Designing a nanobody against a YbaB/EbfC family protein

A surface that mixes charged and nonpolar groups poses a double problem: a binder must cover the greasy patches without stranding the charges beside them. The target here, a YbaB/EbfC family nucleoid-associated protein from Amycolatopsis, offered such a surface, with glutamates, alanines and leucines spread over helices and adjoining loops. All structures and binding outcomes below were computed, and none was measured.

Target sequence: MNYQDELYHLAREIDAAATAVAQTAQQIEHQPLQVPLPGDLGSITVSGAGELTAVTLDGTVLHQYSADALSRTLLRAIQDAETQAERRRVDTIAAAVTETGLA

Starting nanobody: QVQLVESGGGLVQAGDSLRLSCAASGLSSNYISMGWFRQAPGREREFVASIVRINGSTYGTDSVKGRFAISRDNAKNTMYLQMNSLKPEDTAVYYCAARQRTSSGELYTYWGQGTQVTVSS

Predicted starting complex, target first:
Amino acid sequence: MNYQDELYHLAREIDAAATAVAQTAQQIEHQPLQVPLPGDLGSITVSGAGELTAVTLDGTVLHQYSADALSRTLLRAIQDAETQAERRRVDTIAAAVTETGLA
Amino acid sequence: QVQLVESGGGLVQAGDSLRLSCAASGLSSNYISMGWFRQAPGREREFVASIVRINGSTYGTDSVKGRFAISRDNAKNTMYLQMNSLKPEDTAVYYCAARQRTSSGELYTYWGQGTQVTVSS
Repeated sequence: MNYQDELYHLAREIDAAATAVAQTAQQIEHQPLQVPLPGDLGSITVSGAGELTAVTLDGTVLHQYSADALSRTLLRAIQDAETQAERRRVDTIAAAVTETGLA
Repeated sequence: QVQLVESGGGLVQAGDSLRLSCAASGLSSNYISMGWFRQAPGREREFVASIVRINGSTYGTDSVKGRFAISRDNAKNTMYLQMNSLKPEDTAVYYCAARQRTSSGELYTYWGQGTQVTVSS
């Protein structure tokens, strides 16, 4: 097999790997992440990209929080959920790269 | 140890079909690709067709497009080359190949022993 044939095959293999990793990245971006709030207050939902999409509060425990305490609790939970989504995305993509056999 | 064993070669007439098989053993679970190459007397070995493991995409050299189809049966760890509308110029020894990283991390091509295909006019 000559040099040009070797480069052609490698290019095809790299293209297939890049496509597979891109598909994994797209799939994870469409998987929401639901993170529980402390004190059984409810949950936060972010998209796979880390965008806030829902806040669900349990009205039966809500009265135990001042507006200020609730706001601070939600802000921390949203920031944590965004961080968790990013960690999941990075880890998932790294695993996909390893699965290609090219990394 | 990687082993690739070709079968299915033989003598046929122009216009006939043949199906080549390549039984693989010892491949890494994340091997990169498998393929078919051929070498006619007095010529350099040339690429025929390949299939990439991760997404199943296939490629074929221009002279065989529309006539040859590569496929893989993961359950049997076997790759196939369906050769239709054979021509005398397809006469060659056909080799199975597989690409993966070695234990030392190098990207390497493993080869089978070859199977003869002869197409008479």

Residues are numbered sequentially along each chain, not by an antibody scheme. The nanobody began with its binding loops, CDR1, CDR2 and CDR3, near the target's Glu13 and the stretch from Thr98 to Leu102. Each variant was made from, and compared with, the best design so far, called the working design.

1. The thing to know about serine 33 to glycine, combined with serine 57 to asparagine, is that it greatly weakened predicted binding. The binder's Ser33, in CDR1, had hydrogen-bonded to target Glu13 and rested against it, while Ser57, in CDR2, only grazed target Ala16. Glycine has no hydroxyl to offer a carboxylate. The variant could not be placed reliably on the target, however, and this comparison could not apportion the blame. The starting design was retained.

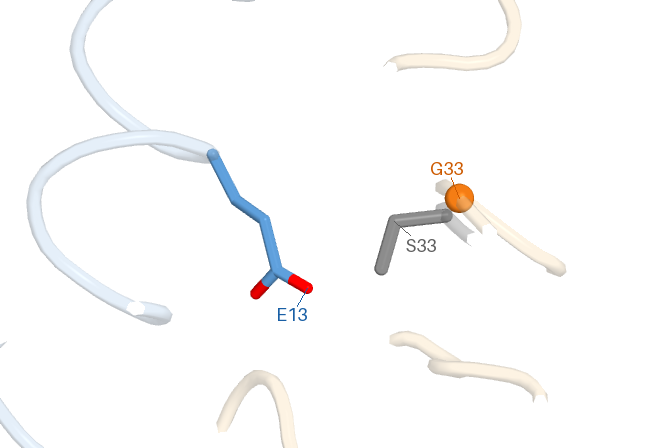
Serine 33 to glycine beside target Glu13, with the variant laid onto the earlier pose, the old side chain in gray, the new in orange and the target in blue. The close-ups each come from a single predicted structure, whose polar contacts are dashed; some don't hold up in repeat predictions, and the text doesn't count them.

2. The variant with asparagine 30 to arginine and valine 52 to isoleucine was predicted to bind more strongly than the working design. In CDR1, Arg30 preserved the hydrogen bond to the backbone of target Thr98, exchanged packing on Gly101 for Thr98 and Glu99, and formed a salt bridge with Glu99. In CDR2, the larger Ile52 added target Arg12 to the Glu13 and Ala16 that valine had covered. Either could have outweighed the losses elsewhere, which included a salt bridge from binder Arg99 to target Glu6. Both mutations were carried forward.

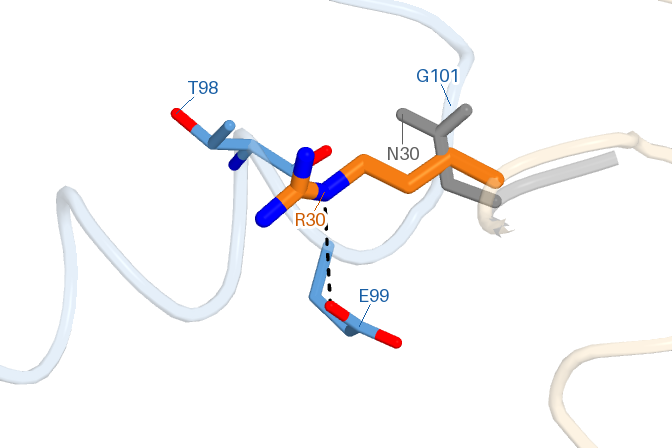
Asparagine 30 to arginine, with target Thr98, Glu99 and Gly101.

3. Leucine 107 to phenylalanine brought a gain in predicted complex formation. In CDR3, the leucine had leaned on target Leu102, whereas the ring lay against target Met1, Glu6, His9, Leu10 and Glu13. The binder's Phe47 and Tyr108 also gained contact with target Met1, and its Tyr59 with target His9. A broad nonpolar face probably suited this stretch of helix, where even charged residues offer carbon to pack against. This variant became the working design.

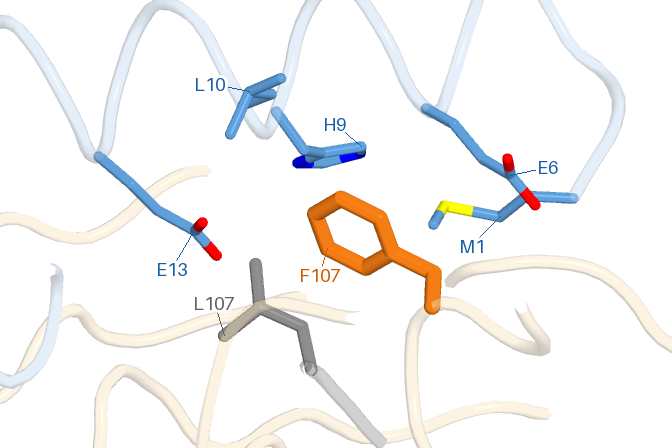
Leucine 107 to phenylalanine among target Met1, Glu6, His9, Leu10 and Glu13, with the old binder laid onto the new pose.

4. Together, isoleucine 32 to leucine and threonine 109 to tyrosine weakened the modelled interaction. Leu32, in CDR1, touched the same target residues as isoleucine had: Glu13, Gly101 and Leu102. Tyr109, in CDR3, reached target Met1 and Glu6, where threonine had made no lasting contact. Meanwhile, binder Phe47 lost target Met1 and binder Ile52 lost target Glu13. New contacts may therefore have come at the expense of existing ones, though neither mutation could be singled out. Neither was kept.

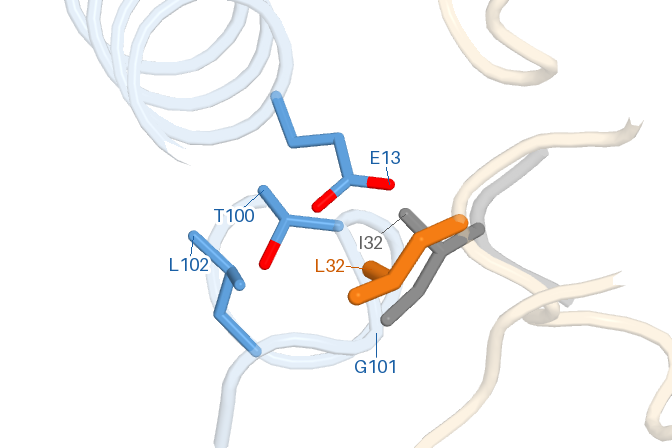
Isoleucine 32 to leucine, with target Glu13, Thr100, Gly101 and Leu102.

5. With arginine 99 to histidine, the binder was expected to hold the target more weakly than the working design did. This CDR3 arginine had packed against target Glu13 and formed a salt bridge with it. Histidine retained the packing, made a hydrogen bond and also touched target His9. Being shorter and mostly uncharged at neutral pH, it was probably a poorer partner for the carboxylate. Arginine stayed.

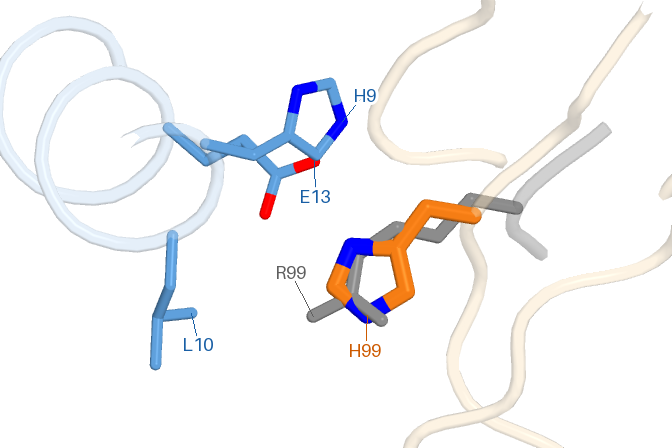
Arginine 99 to histidine, with target His9, Leu10 and Glu13.

6. Pairing arginine 99 to histidine with glutamate 106 to threonine also gave a loss in predicted binding. The binder's His99 again replaced the salt bridge to target Glu13 with a hydrogen bond. Position 106, in CDR3, had no persistent target contact with either side chain. Removing a negative charge from the loop thus did not appear to compensate for removing the positive one, and the pair was discarded.

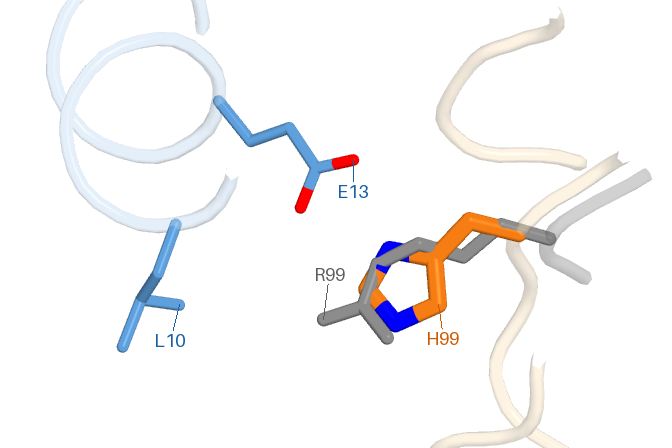
Arginine 99 to histidine in the double mutant, with target Leu10 and Glu13.

7. The combination of methionine 34 to leucine and threonine 109 to tyrosine weakened the computed interaction. Position 34, in CDR1, stayed clear of the target before and after. The binder's Tyr109 settled against target Met1, while binder Phe47 again lost that residue, and binder Ile32 lost target Gly101. Tyrosine had now appeared in two unfavorable pairs, which made it a suspect without establishing its role. The working design stood.

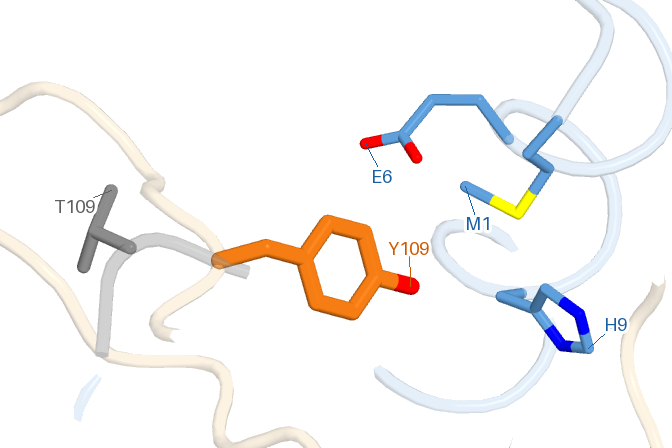
Threonine 109 to tyrosine in the Leu34 variant, with target Met1, Glu6 and His9.

8. Threonine 109 to tyrosine, evaluated alone, gave a binder predicted to be far weaker than the working design. The tyrosine gained target Met1, but the binder's Phe47 and Phe107 both lost it, and binder Ser57 lost a hydrogen bond to target Arg12. Here the cost belonged to a single mutation. One plausible reading was that another bulky ring disturbed the aromatic packing already arranged around Met1. Threonine was retained.

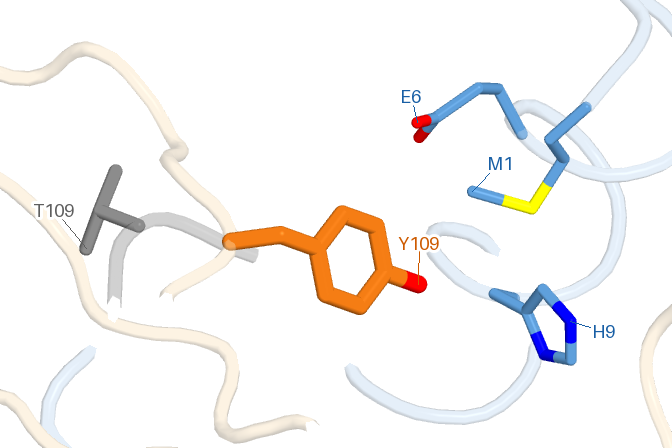
Threonine 109 to tyrosine alone, with target Met1, Glu6 and His9.

9. For serine 29 to arginine together with threonine 109 to tyrosine, the prediction was a large loss. Position 29, in CDR1, engaged the target with neither side chain. Once more the binder's Tyr109 took up target Met1 as Phe47 and Phe107 left it. Binder Arg99 regained its salt bridge to target Glu6, but binder Arg30 lost its own to target Glu99. The tyrosine alone could have accounted for the outcome, and neither mutation was adopted.

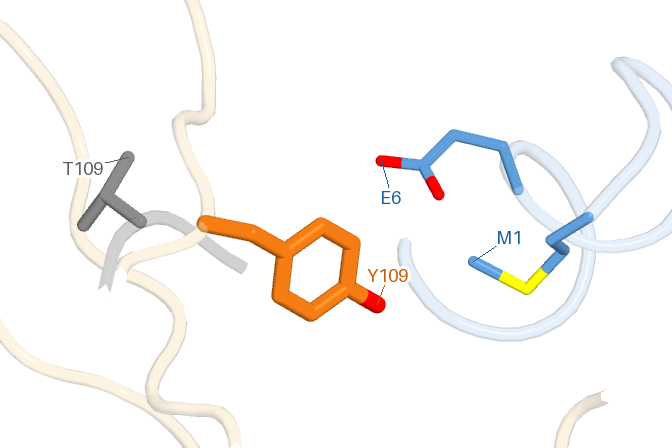
Threonine 109 to tyrosine in the Arg29 variant, with target Met1 and Glu6.

10. Changing arginine 53 to histidine sharply weakened the predicted interaction. From CDR2, the arginine had held target Glu99 by both a salt bridge and a hydrogen bond to its backbone. Histidine made no stable contact, and the binder shifted on the target. Arginine's reach, charge and multiple hydrogen-bond donors seemed to make it an anchor for the whole pose, and it remained in place.

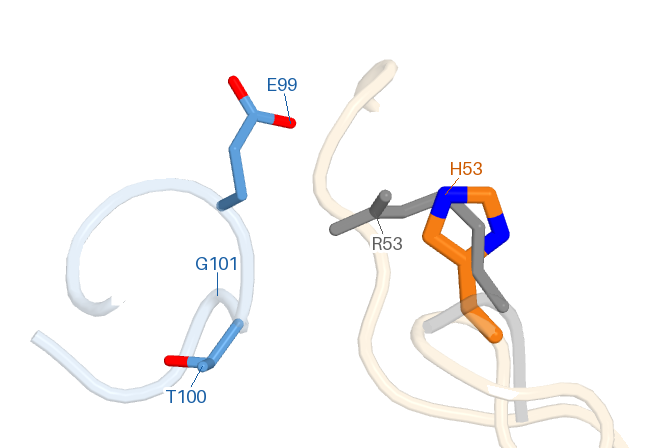
Arginine 53 to histidine, with target Glu99, Thr100 and Gly101.

11. The variant carrying arginine 101 to asparagine was modelled as a weaker binder than the working design. This CDR3 arginine had only brushed target Gly101, and asparagine made no consistent contact. So small a difference did not explain the result, although positive charge near an acidic target may have helped at a distance. The mutation was dropped.

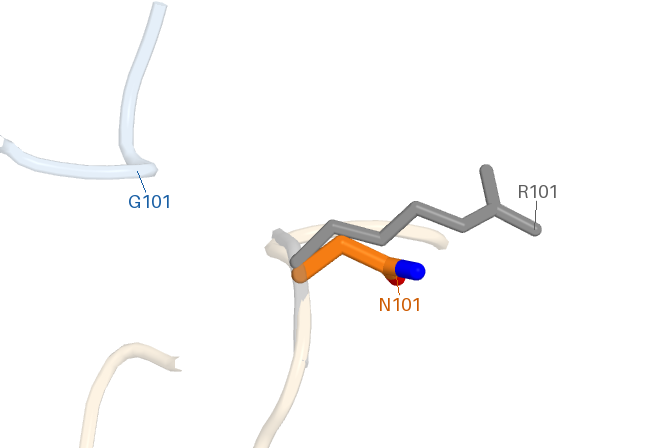
Arginine 101 to asparagine, near target Gly101.

12. Serine 29 to arginine with tyrosine 108 to threonine produced a loss in computed binding. The binder's Arg29 came only marginally into contact with target Glu99. In CDR3, Tyr108 had packed against target Met1, and the smaller threonine no longer did, while binder Phe47 lost Met1 too. Reduced cover for the methionine was a reasonable explanation, but the two mutations were not separated. Both were set aside.

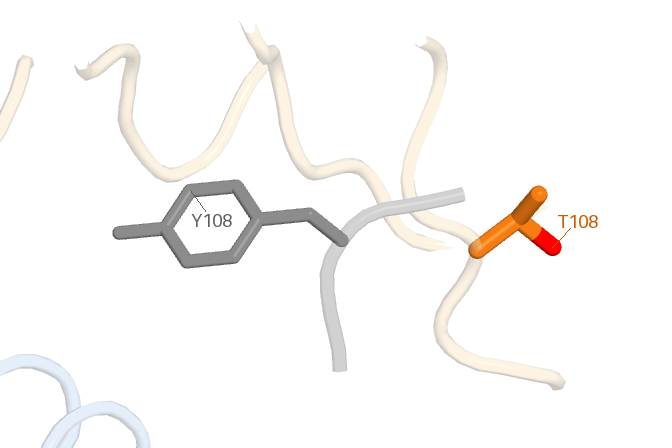
Tyrosine 108 to threonine, with the old binder laid onto the new pose and no target residue near enough to draw.

13. The thing to know about phenylalanine 107 to tyrosine is that it weakened the predicted interaction. The binder's phenylalanine had covered target Met1, Glu6, His9, Leu10 and Glu13. Tyrosine instead packed against target Leu102 and hydrogen-bonded to its backbone. A hydroxyl is costly to bury without a partner, which may explain why the ring left the helix. Like the original leucine, it rested on Leu102 and fared worse than phenylalanine, which was kept.

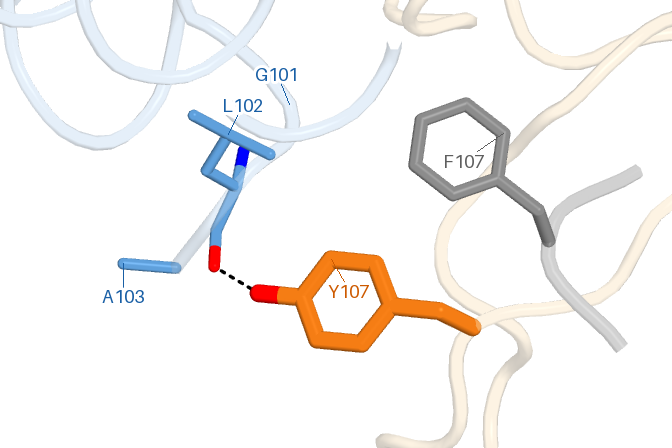
Phenylalanine 107 to tyrosine, with target Gly101, Leu102 and Ala103 and the old binder laid onto the new pose.

14. Tested by itself, serine 33 to glycine left the binder far weaker in the prediction than the working design. The serine had hydrogen-bonded to target Glu13, and without it no dependable binding pose emerged. This mutation was thus sufficient for the kind of collapse seen in the first variant. The missing hydroxyl was a likely cause, though glycine's flexibility could also have loosened CDR1. Serine stayed.

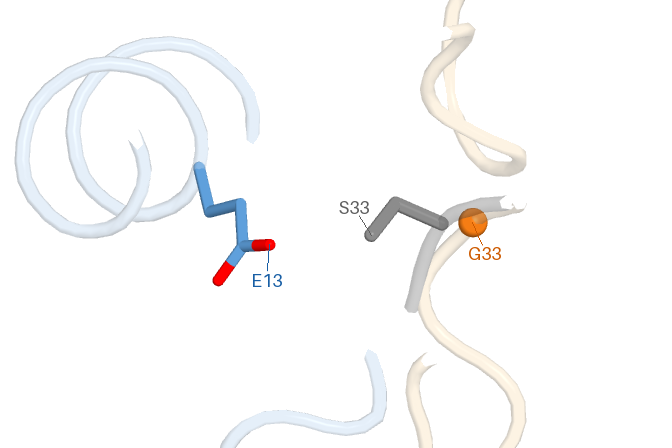
Serine 33 to glycine alone, beside target Glu13, with the variant laid onto the earlier pose.

15. Threonine 102 to glutamate made little difference to predicted complex formation. The CDR3 threonine had just skimmed target Leu102, and glutamate formed no regular contact. The added charge was presumably tolerated because it could remain in water at the edge of the interface. The working design was unchanged.

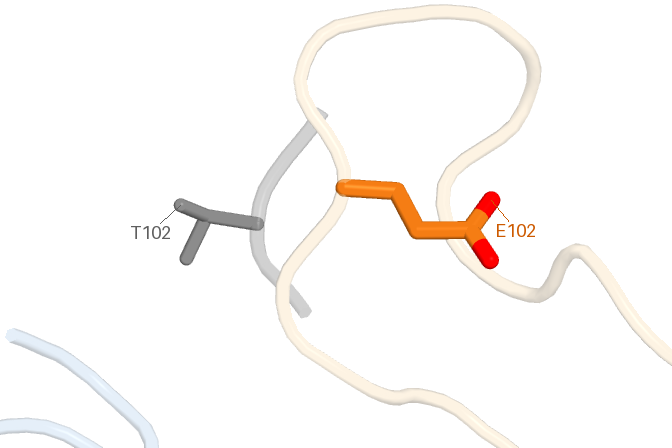
Threonine 102 to glutamate, with the old binder laid onto the new pose and no target residue within drawing range.

16. Arginine 30 to valine left the modelled interaction about as strong as before. The binder's arginine had packed against target Thr98 and Glu99 and formed a salt bridge with the latter. Valine simply packed against target Glu99 and Gly101. That salt bridge therefore seemed dispensable, perhaps because binder Arg53 already paired with the same glutamate. With no gain on offer, arginine was retained.

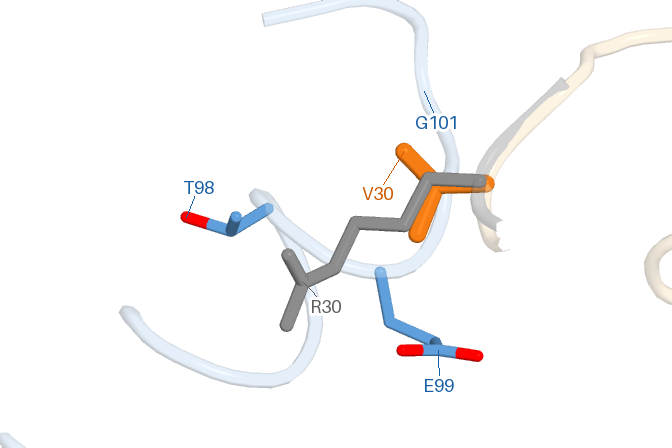
Arginine 30 to valine, with target Thr98, Glu99 and Gly101.

The best design overall was the third variant, which carried asparagine 30 to arginine, valine 52 to isoleucine and leucine 107 to phenylalanine. It was predicted to bind far better than the starting nanobody, although confidence in its modelled interface was only moderate.

Final nanobody: QVQLVESGGGLVQAGDSLRLSCAASGLSSRYISMGWFRQAPGREREFVASIIRINGSTYGTDSVKGRFAISRDNAKNTMYLQMNSLKPEDTAVYYCAARQRTSSGEFYTYWGQGTQVTVSS

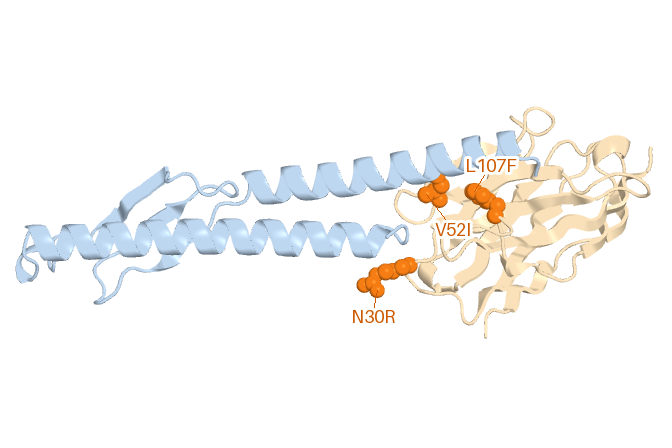
The whole final complex, with the target in pale blue, the binder in pale orange and the side chains that differ from the start as orange spheres.

The predictions favored a binder that gave two target glutamates well-matched partners. Target Glu13 was served by the hydroxyl of binder Ser33 and the positive charge of binder Arg99, and target Glu99 by the long, charged side chain of binder Arg53. They also favored phenylalanine at binder position 107, spread across target Met1 and the neighboring helix, with binder Phe37, Phe47 and Tyr108 gathered around Met1. The binder's aliphatic Ile32 and Ile52 packed beside target Glu13, though their separate contributions were not established. Arginine was preferred to asparagine at binder position 101 for reasons that remained unclear, while position 30 accepted valine and position 102 glutamate.

The changes that the predictions argued against were glycine at binder position 33, histidine at 53 or 99, a hydroxyl on the ring at 107, and tyrosine at 109, whose added contact came with weaker predicted binding in every variant that carried it.